Fitting an antibody to an excisionase-family DNA-binding domain

The chemical problem at this site was one of mixed surfaces. Leucines and aromatic rings lay along a set of helices, close beside charged and polar side chains, so a binder had to cover the greasy parts without stranding a charge away from water. The target was an excisionase-family DNA-binding domain from Roseovarius, and the binder was an antibody Fv. All structures and outcomes here were predicted by a model, and none was tested experimentally.

Target sequence: MMNSKRKKVFFSIKEVADTLGVNERTVRRWITVGDLSGHRVGRQWRISLQDIEAFLSERYSRAHATSAKVLFWNV

Starting antibody: VH: QVQLQQPGAELVMPGASVKLSCKASGYNFLFYIIHWVKQRPGEGLEWIGEIVELLGITNDNQKFKGKATLTVDKSSSTAYMQLSSLTSEDSAVYYCARSPIVDEDGRGMDYWGQGTSVTVSS VL: DIQMTQSPSSLSASLGGKVTITCKASQDISGPLAWYQHKPGKGPRLLIHYASILRPGIPSRFSGSGSGRDYSFSISNLEPVDIATYYCLQKYYIQTFGAGTKLELK

Here is the predicted structure of the unmutated complex.
Amino acid sequence: MMNSKRKKVFFSIKEVADTLGVNERTVRRWITVGDLSGHRVGRQWRISLQDIEAFLSERYSRAHATSAKVLFWNV
Amino acid sequence: QVQLQQPGAELVMPGASVKLSCKASGYNFLFYIIHWVKQRPGEGLEWIGEIVELLGITNDNQKFKGKATLTVDKSSSTAYMQLSSLTSEDSAVYYCARSPIVDEDGRGMDYWGQGTSVTVSS
Amino acid sequence: DIQMTQSPSSLSASLGGKVTITCKASQDISGPLAWYQHKPGKGPRLLIHYASILRPGIPSRFSGSGSGRDYSFSISNLEPVDIATYYCLQKYYIQTFGAGTKLELK
Repeated sequence: MMNSKRKKVFFSIKEVADTLGVNERTVRRWITVGDLSGHRVGRQWRISLQDIEAFLSERYSRAHATSAKVLFWNV
Repeated sequence: QVQLQQPGAELVMPGASVKLSCKASGYNFLFYIIHWVKQRPGEGLEWIGEIVELLGITNDNQKFKGKATLTVDKSSSTAYMQLSSLTSEDSAVYYCARSPIVDEDGRGMDYWGQGTSVTVSS
Repeated sequence: DIQMTQSPSSLSASLGGKVTITCKASQDISGPLAWYQHKPGKGPRLLIHYASILRPGIPSRFSGSGSGRDYSFSISNLEPVDIATYYCLQKYYIQTFGAGTKLELK
């Protein structure tokens, strides 16, 4: 990436929490239950952009499927 | 600190197209949904659609299919809505708004732009 | 699509008074319902989400309640700054606003 200095590849728990507007405990819960993937490097978590994208994609899809099923039609 | 900046006004000719901008700042733009909302003079608010750039998804109100096209320029943190084949029915104020992709707190559209007034002249 | 029937379409009330606005959904909703304040020349402002949860920084004289199909929104101790149009919104992938209630002071 020619602009890798400007593109963040890995996020800490705090950075994910700040970015998504949730507290760190929520992000740690997501990791603990297996919804959000990440890797430990020493004492710190490293969460890739791809990990975040997969998590968000699943949650968005789940929310849409549930809402359509409950609110409108079971089609 | 969260801001969605829109130009104040656009004057356009019938039959033309216009591309409205919504520049985001003060947050990580990629991790939020951008919505567009229409308000004609003396009328209420009407949801046009949303774009989830990170996931490559748009959801549009069927009423606006073929009229509105939603895009994003990630490098400038700017969302766009192009309105095509303009008529007097398109004269309105158009707002952009954001919402979280993961909305466990049910916040919805929590920050809005100030709107762009589009006037389609005869 | 879910239709949101908002009433009344307009209200005239005195300073220090209380008003109540209602929204009725065309079917039972179990998702978030929001209330917005809209003043001319400004973007809408989120006041209440999940029918009853007040956003941080919004005065406690604003309140909301309801479930199922029937939702209400109230403003007590009305102030001049409350002159606005108010909208409910059901949040879903085809989101739907109520038609709005224009609040004026006598």

Numbering runs sequentially along each chain, with no antibody scheme applied. Binder residues are marked heavy or light, and all others belong to the target.

At the start, heavy F31 lay against T19, L20, L49, I52 and L56. Heavy I33 and much of CDR-H2 gathered around Y60. In CDR-H3, heavy I101 and V102 covered hydrophobic surface, while heavy E104 formed salt bridges with R29 and R59. This design was the first baseline, and each variant was compared with the best found before it.

We began with heavy E53P/light I94P, at two positions with no steady target contact. With these in place, the binder was predicted to bind better, and it became the baseline. Neither proline touched the target consistently, but the pose shifted: heavy L55 traded Y60 for E53, heavy V102 left L56, and heavy E104 stopped packing against W30. Proline restricts the backbone, so the loops may have been held in a more suitable shape.

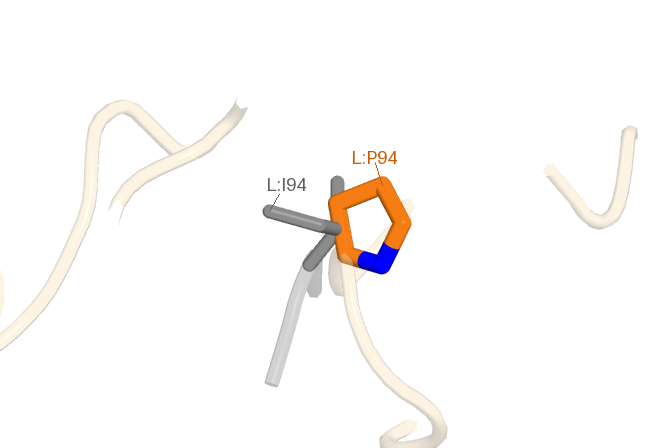
Light I94P, with no target residue near enough to draw; in these close-ups the old side chain is gray, the new one orange and target residues blue. In every panel, a dashed line is a polar contact in that particular model; the description keeps to bonds found in a majority of the models.

Next came heavy I33M/light Y92L. The isoleucine had rested on Y60, and the tyrosine on S67 and A68. Put simply, the pair made the modelled binder hold less tightly. Methionine still reached Y60, but leucine found no steady partner, and as the pose moved, heavy L55 lost E53. The cause could have been the missing ring or a poorer fit of flexible methionine against Y60.

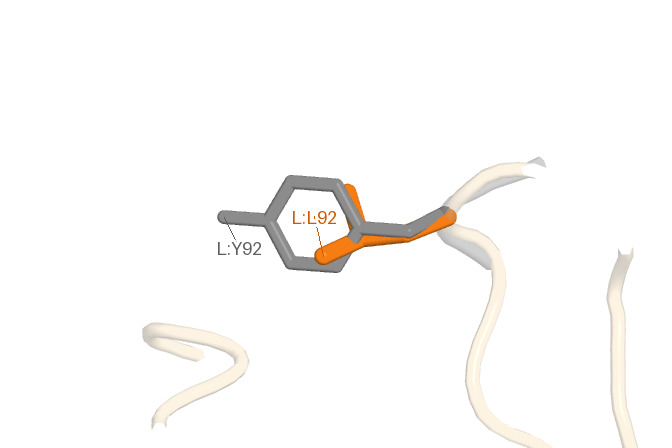
Light Y92L, with the old binder laid onto the new pose and no target residue near enough to draw.

In heavy N28S/heavy I101Y, the asparagine had touched T19, and the isoleucine L56 and F72. Carrying both substitutions, the binder was severely impaired in predicted binding. The model could not place it reliably, so there were no new contacts to interpret. A bulky tyrosine may have crowded the hydrophobic space, though the serine could not be cleared of blame.

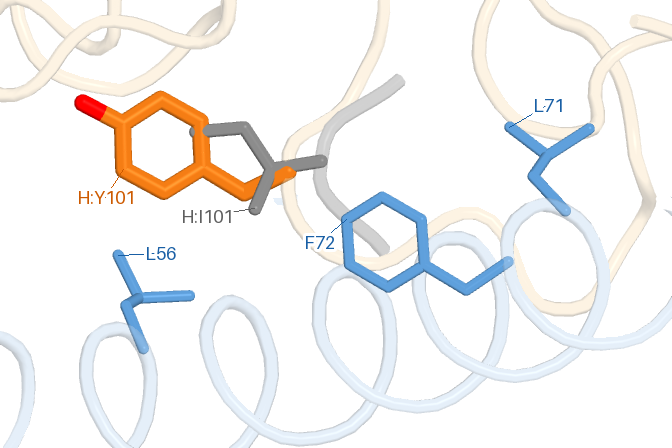
Heavy I101Y with target L56, L71 and F72.

Heavy I101M/light P32I replaced that same isoleucine, along with a proline that only grazed V70. The computed effect on binding was unfavorable. Methionine kept L56 but lost F72, while the new light I32 reached both V70 and F72. Heavy L54 gained L56, and heavy L55 lost E53. The added contacts did not pay off, perhaps because branched isoleucine had suited heavy 101 better, or because the proline had helped shape its loop.

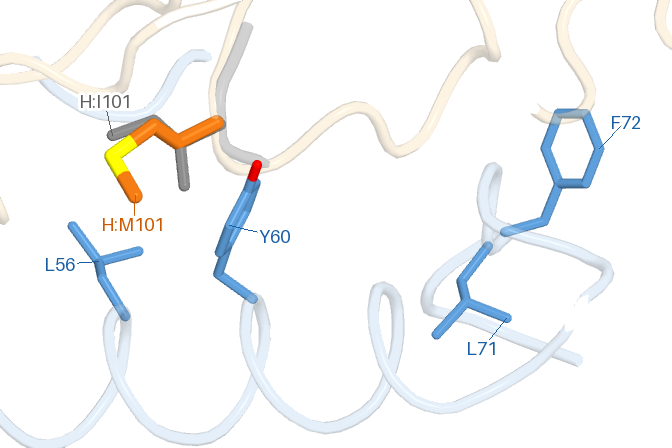
Heavy I101M with target L56, Y60, L71 and F72.

Heavy F31Y/heavy L54W enlarged a phenylalanine lying on T19, L20, I52 and L56, and a leucine lying on E53. The result was a loss of predicted affinity. Tyrosine formed a hydrogen bond to E53 and kept L56, but gave up T19, L20 and I52. Tryptophan spread across E53, L56 and S57, and the pose shifted. Plausibly the new hydrogen bond was poor compensation for uncovering the hydrophobic patch, although tryptophan's bulk may also have mattered.

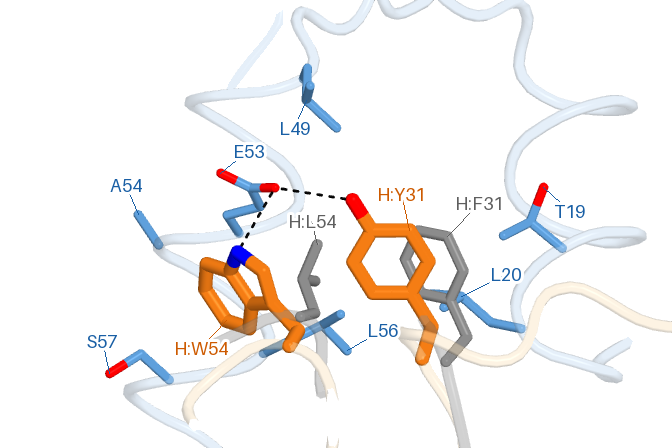
Heavy F31Y/heavy L54W with target T19, L20, L49, E53, L56 and S57.

Heavy L54R/heavy V102M changed the leucine on E53 again, together with a valine touching W30 and F72. In the model, this variant seemed to bind far less strongly than the baseline. No trustworthy pose emerged. Arginine beside glutamate looks attractive on paper, but no salt bridge could be established here, and methionine may have been too long for the valine's aromatic surroundings.

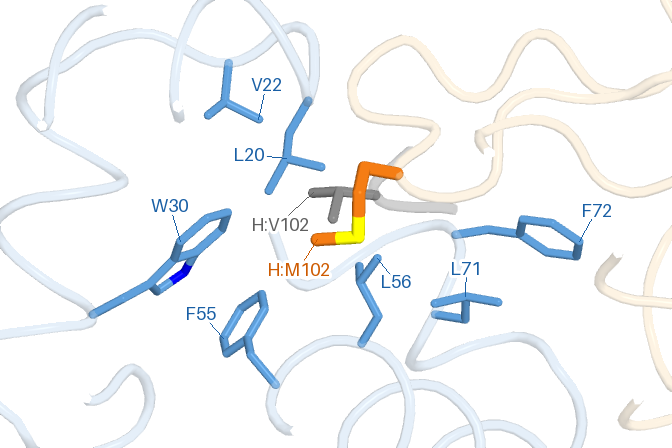
Heavy V102M with target L20, V22, W30, F55, L56 and F72.

Light Y92M/light Y93L removed two rings, the first from S67 and A68 and the second from H64. With both substitutions, predicted binding was about the same, and the baseline stayed. Methionine made no steady contact, leucine kept H64, and a shift in pose returned heavy E104 to packing on W30. Apparently neither ring was essential, which turned suspicion for the earlier heavy I33M/light Y92L result toward heavy 33.

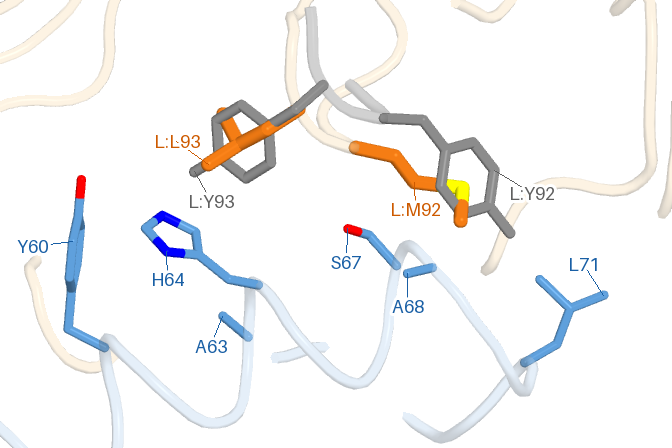
Light Y92M/light Y93L with target Y60, H64, S67 and A68.

Heavy I33P/light Y92D revisited the residues resting on Y60 and on S67 and A68. Simply put, the binder was expected to stick less tightly. Neither new residue held a contact, the pose moved, and heavy L55 lost E53. Since the light-chain ring had appeared dispensable, losing isoleucine against Y60 was a likely cause, though the new negative charge could have contributed.

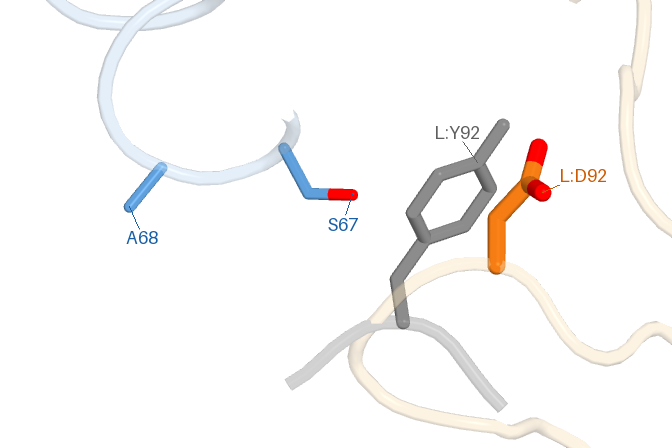
Light Y92D with target S67 and A68.

Heavy P100G/light P32Y replaced two prolines, one with no steady contact and the other just brushing V70. Relative to the baseline, modelled binding was essentially unchanged, and the pair was not kept. Neither glycine nor tyrosine engaged the target. Both positions seemed tolerant, which made proline loss a weaker explanation for heavy I101M/light P32I.

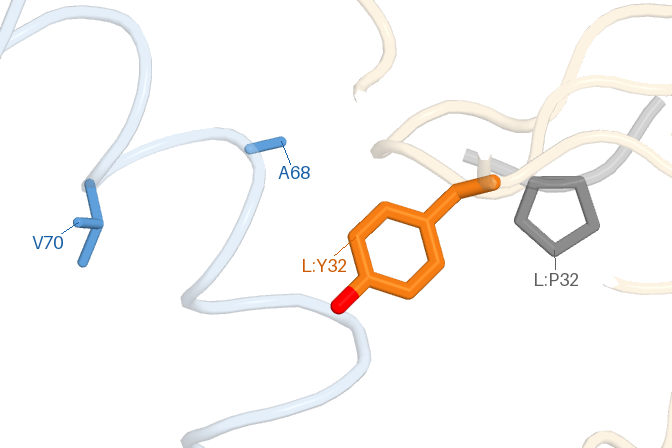
Light P32Y with target A68 and V70.

In heavy L55D/light Y50L, the leucine had lain against E53 and S57, while the tyrosine had no regular partner. The predicted effect was strongly unfavorable. The model settled on no dependable arrangement. Aspartate would have removed nonpolar surface and put a negative charge near E53, a reasonable explanation that the accompanying substitution left unproven.

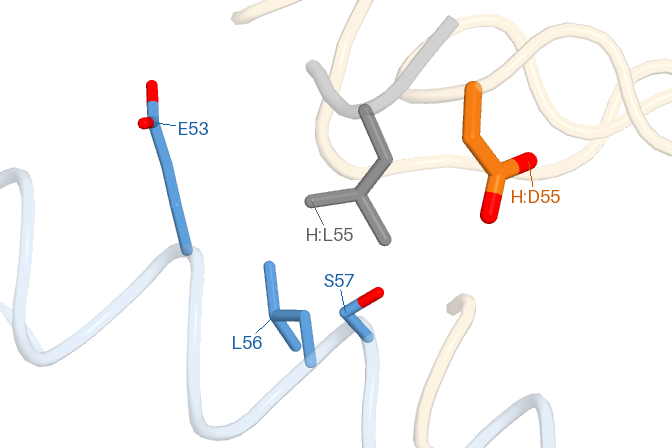
Heavy L55D with target E53, L56 and S57.

Heavy V102R/light Y92L changed the valine on W30 and F72 and the tyrosine on S67 and A68. Computed affinity fell sharply. Once more, the binder could not be placed with confidence. Light Y92L had appeared before without such a collapse, so arginine was the stronger suspect. Like methionine, it was probably too long for this position, and it also brought a charge into hydrophobic surroundings.

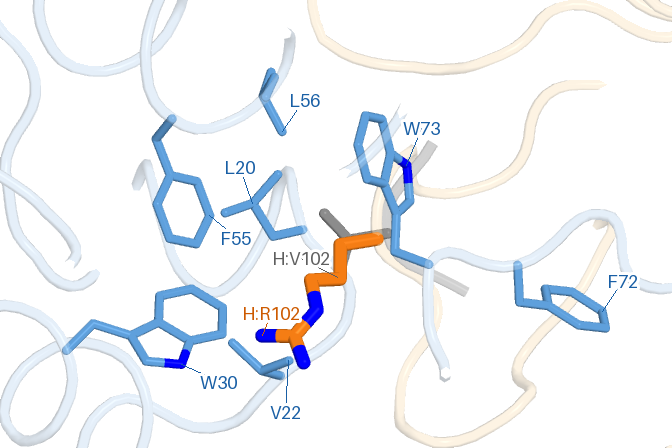
Heavy V102R with target L20, V22, W30, F55, L56 and F72.

Heavy R107G/light Y93G removed an arginine with no steady contact and a tyrosine that touched H64. This variant appeared in the model to bind more strongly, and it became the baseline. The glycines themselves held no contacts, but the pose shifted, bringing heavy E104 against T26 and W30, and heavy D105 against V22. Less bulk or a freer backbone may have let CDR-H3 settle onto the target, though neither substitution could be credited alone.

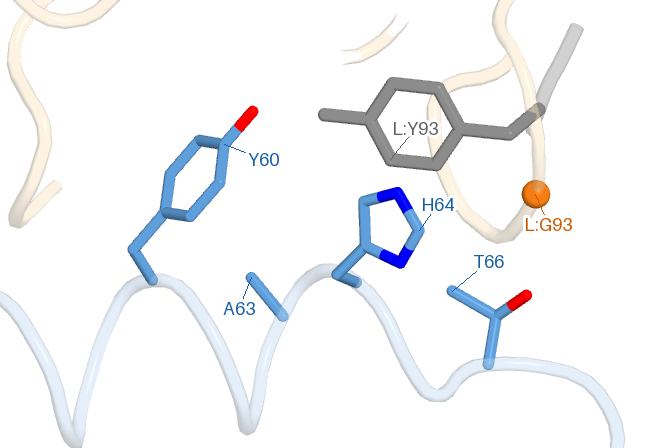
Light Y93G with target Y60, A63, H64 and T66.

For heavy N28Q/heavy L55M, the asparagine now only skimmed T19, and the leucine rested on S57. With these substitutions, predicted binding was much the same, so the baseline stood. Glutamine packed against T19, and methionine kept S57 while adding Y60. The extra contacts brought no evident benefit, but tolerance of methionine fitted the idea that heavy 55 preferred a nonpolar side chain.

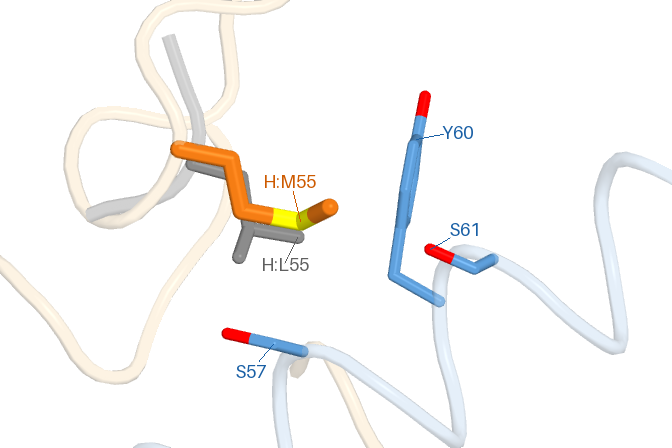
Heavy L55M with target S57, Y60 and S61, the old binder laid onto the new pose.

Heavy F31Y/heavy D105Y changed the phenylalanine covering T19, L20, L49, I52 and L56, and an aspartate that touched V22 and hydrogen-bonded to T26 and to N23, including its backbone. In short, the modelled binder held far less tightly. Heavy Y31 bonded to E53 and kept most of the patch, losing L49. Heavy Y105 merely grazed T26 and R29, and heavy V102 lost L20 as the pose moved. Dismantling the aspartate's hydrogen bonds probably did much of the damage, although heavy F31Y had now featured in two setbacks.

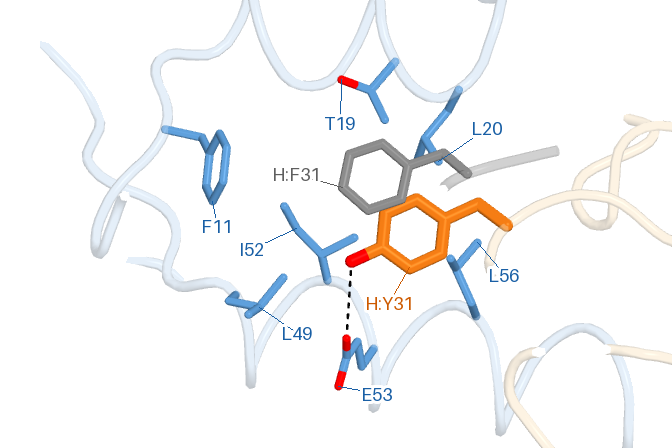
Heavy F31Y with target T19, L20, L49, I52, E53 and L56.

Heavy F29S/heavy I34M altered two CDR-H1 residues with no steady hold on the target. Carrying them, the binder improved in predicted binding and became the baseline. Neither new residue made a lasting contact, while heavy F31 lost L56 and heavy V102 lost L20. The contacts did not explain the gain; repacking beneath the loop was one possibility.

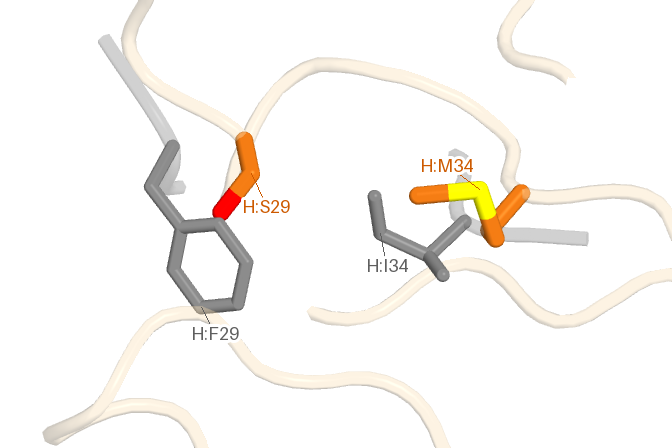
Heavy F29S/heavy I34M, with no target residue near enough to draw.

Heavy N28D/light K91Y replaced the asparagine at the edge of T19 and a lysine with no steady partner. The computed effect was neutral, and the pair was not carried forward. Neither replacement engaged the target, and heavy E50 stopped packing against Y60. Heavy 28 had now accepted both glutamine and aspartate, which pointed toward heavy I101Y as the cause of the earlier collapse with heavy N28S.

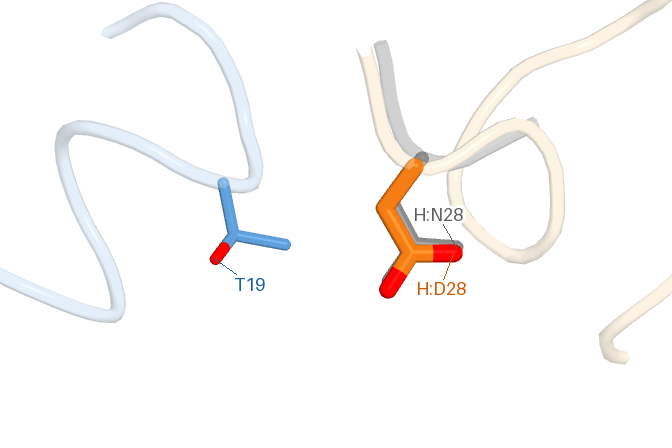
Heavy N28D with target T19.

The best design overall therefore carried heavy F29S/I34M/E53P/R107G and light Y93G/I94P. It was predicted to bind far better than the start, with a confidently modelled interface. None of its new residues contacted the target steadily, which suggested that they worked by positioning their neighbors.

Final antibody: VH: QVQLQQPGAELVMPGASVKLSCKASGYNSLFYIMHWVKQRPGEGLEWIGEIVPLLGITNDNQKFKGKATLTVDKSSSTAYMQLSSLTSEDSAVYYCARSPIVDEDGGGMDYWGQGTSVTVSS VL: DIQMTQSPSSLSASLGGKVTITCKASQDISGPLAWYQHKPGKGPRLLIHYASILRPGIPSRFSGSGSGRDYSFSISNLEPVDIATYYCLQKYGPQTFGAGTKLELK

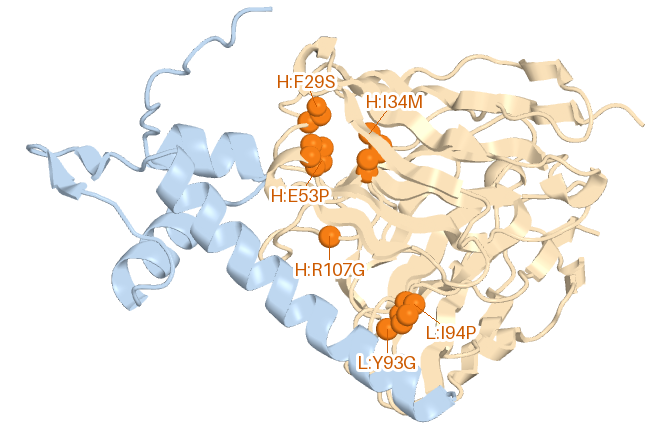
The whole final complex, with the target pale blue, the binder pale orange and side chains that differ from the start as orange spheres.

What, then, did this target want? The predictions favored an interface carried by the heavy chain, with phenylalanine at heavy 31 over T19, L20, L49 and I52, and heavy Y32 bonding to the backbone of T19 and G21. Around Y60 they favored nonpolar packing from heavy I33, V52, L55 and I57, with hydrogen bonds from heavy E50 and N59, and leucine at heavy 54 against E53 and L56. In CDR-H3, they favored compact, branched side chains: heavy I101 on L56, and heavy V102 against W30, F55 and R59. Beside these, acidic residues suited the polar rim, heavy E104 bonding to W30 and pairing with R59, and heavy D105 bonding to N23 and T26.

Because substitutions came in pairs, the warnings remained inferences. The predictions argued against longer or bulkier residues at heavy 54, 101 and 102, replacing the isoleucine at heavy 33, a hydroxyl on the ring at heavy 31, a negative charge at heavy 55, and giving up the aspartate at heavy 105. They favored keeping those contacts and adjusting the loops around them.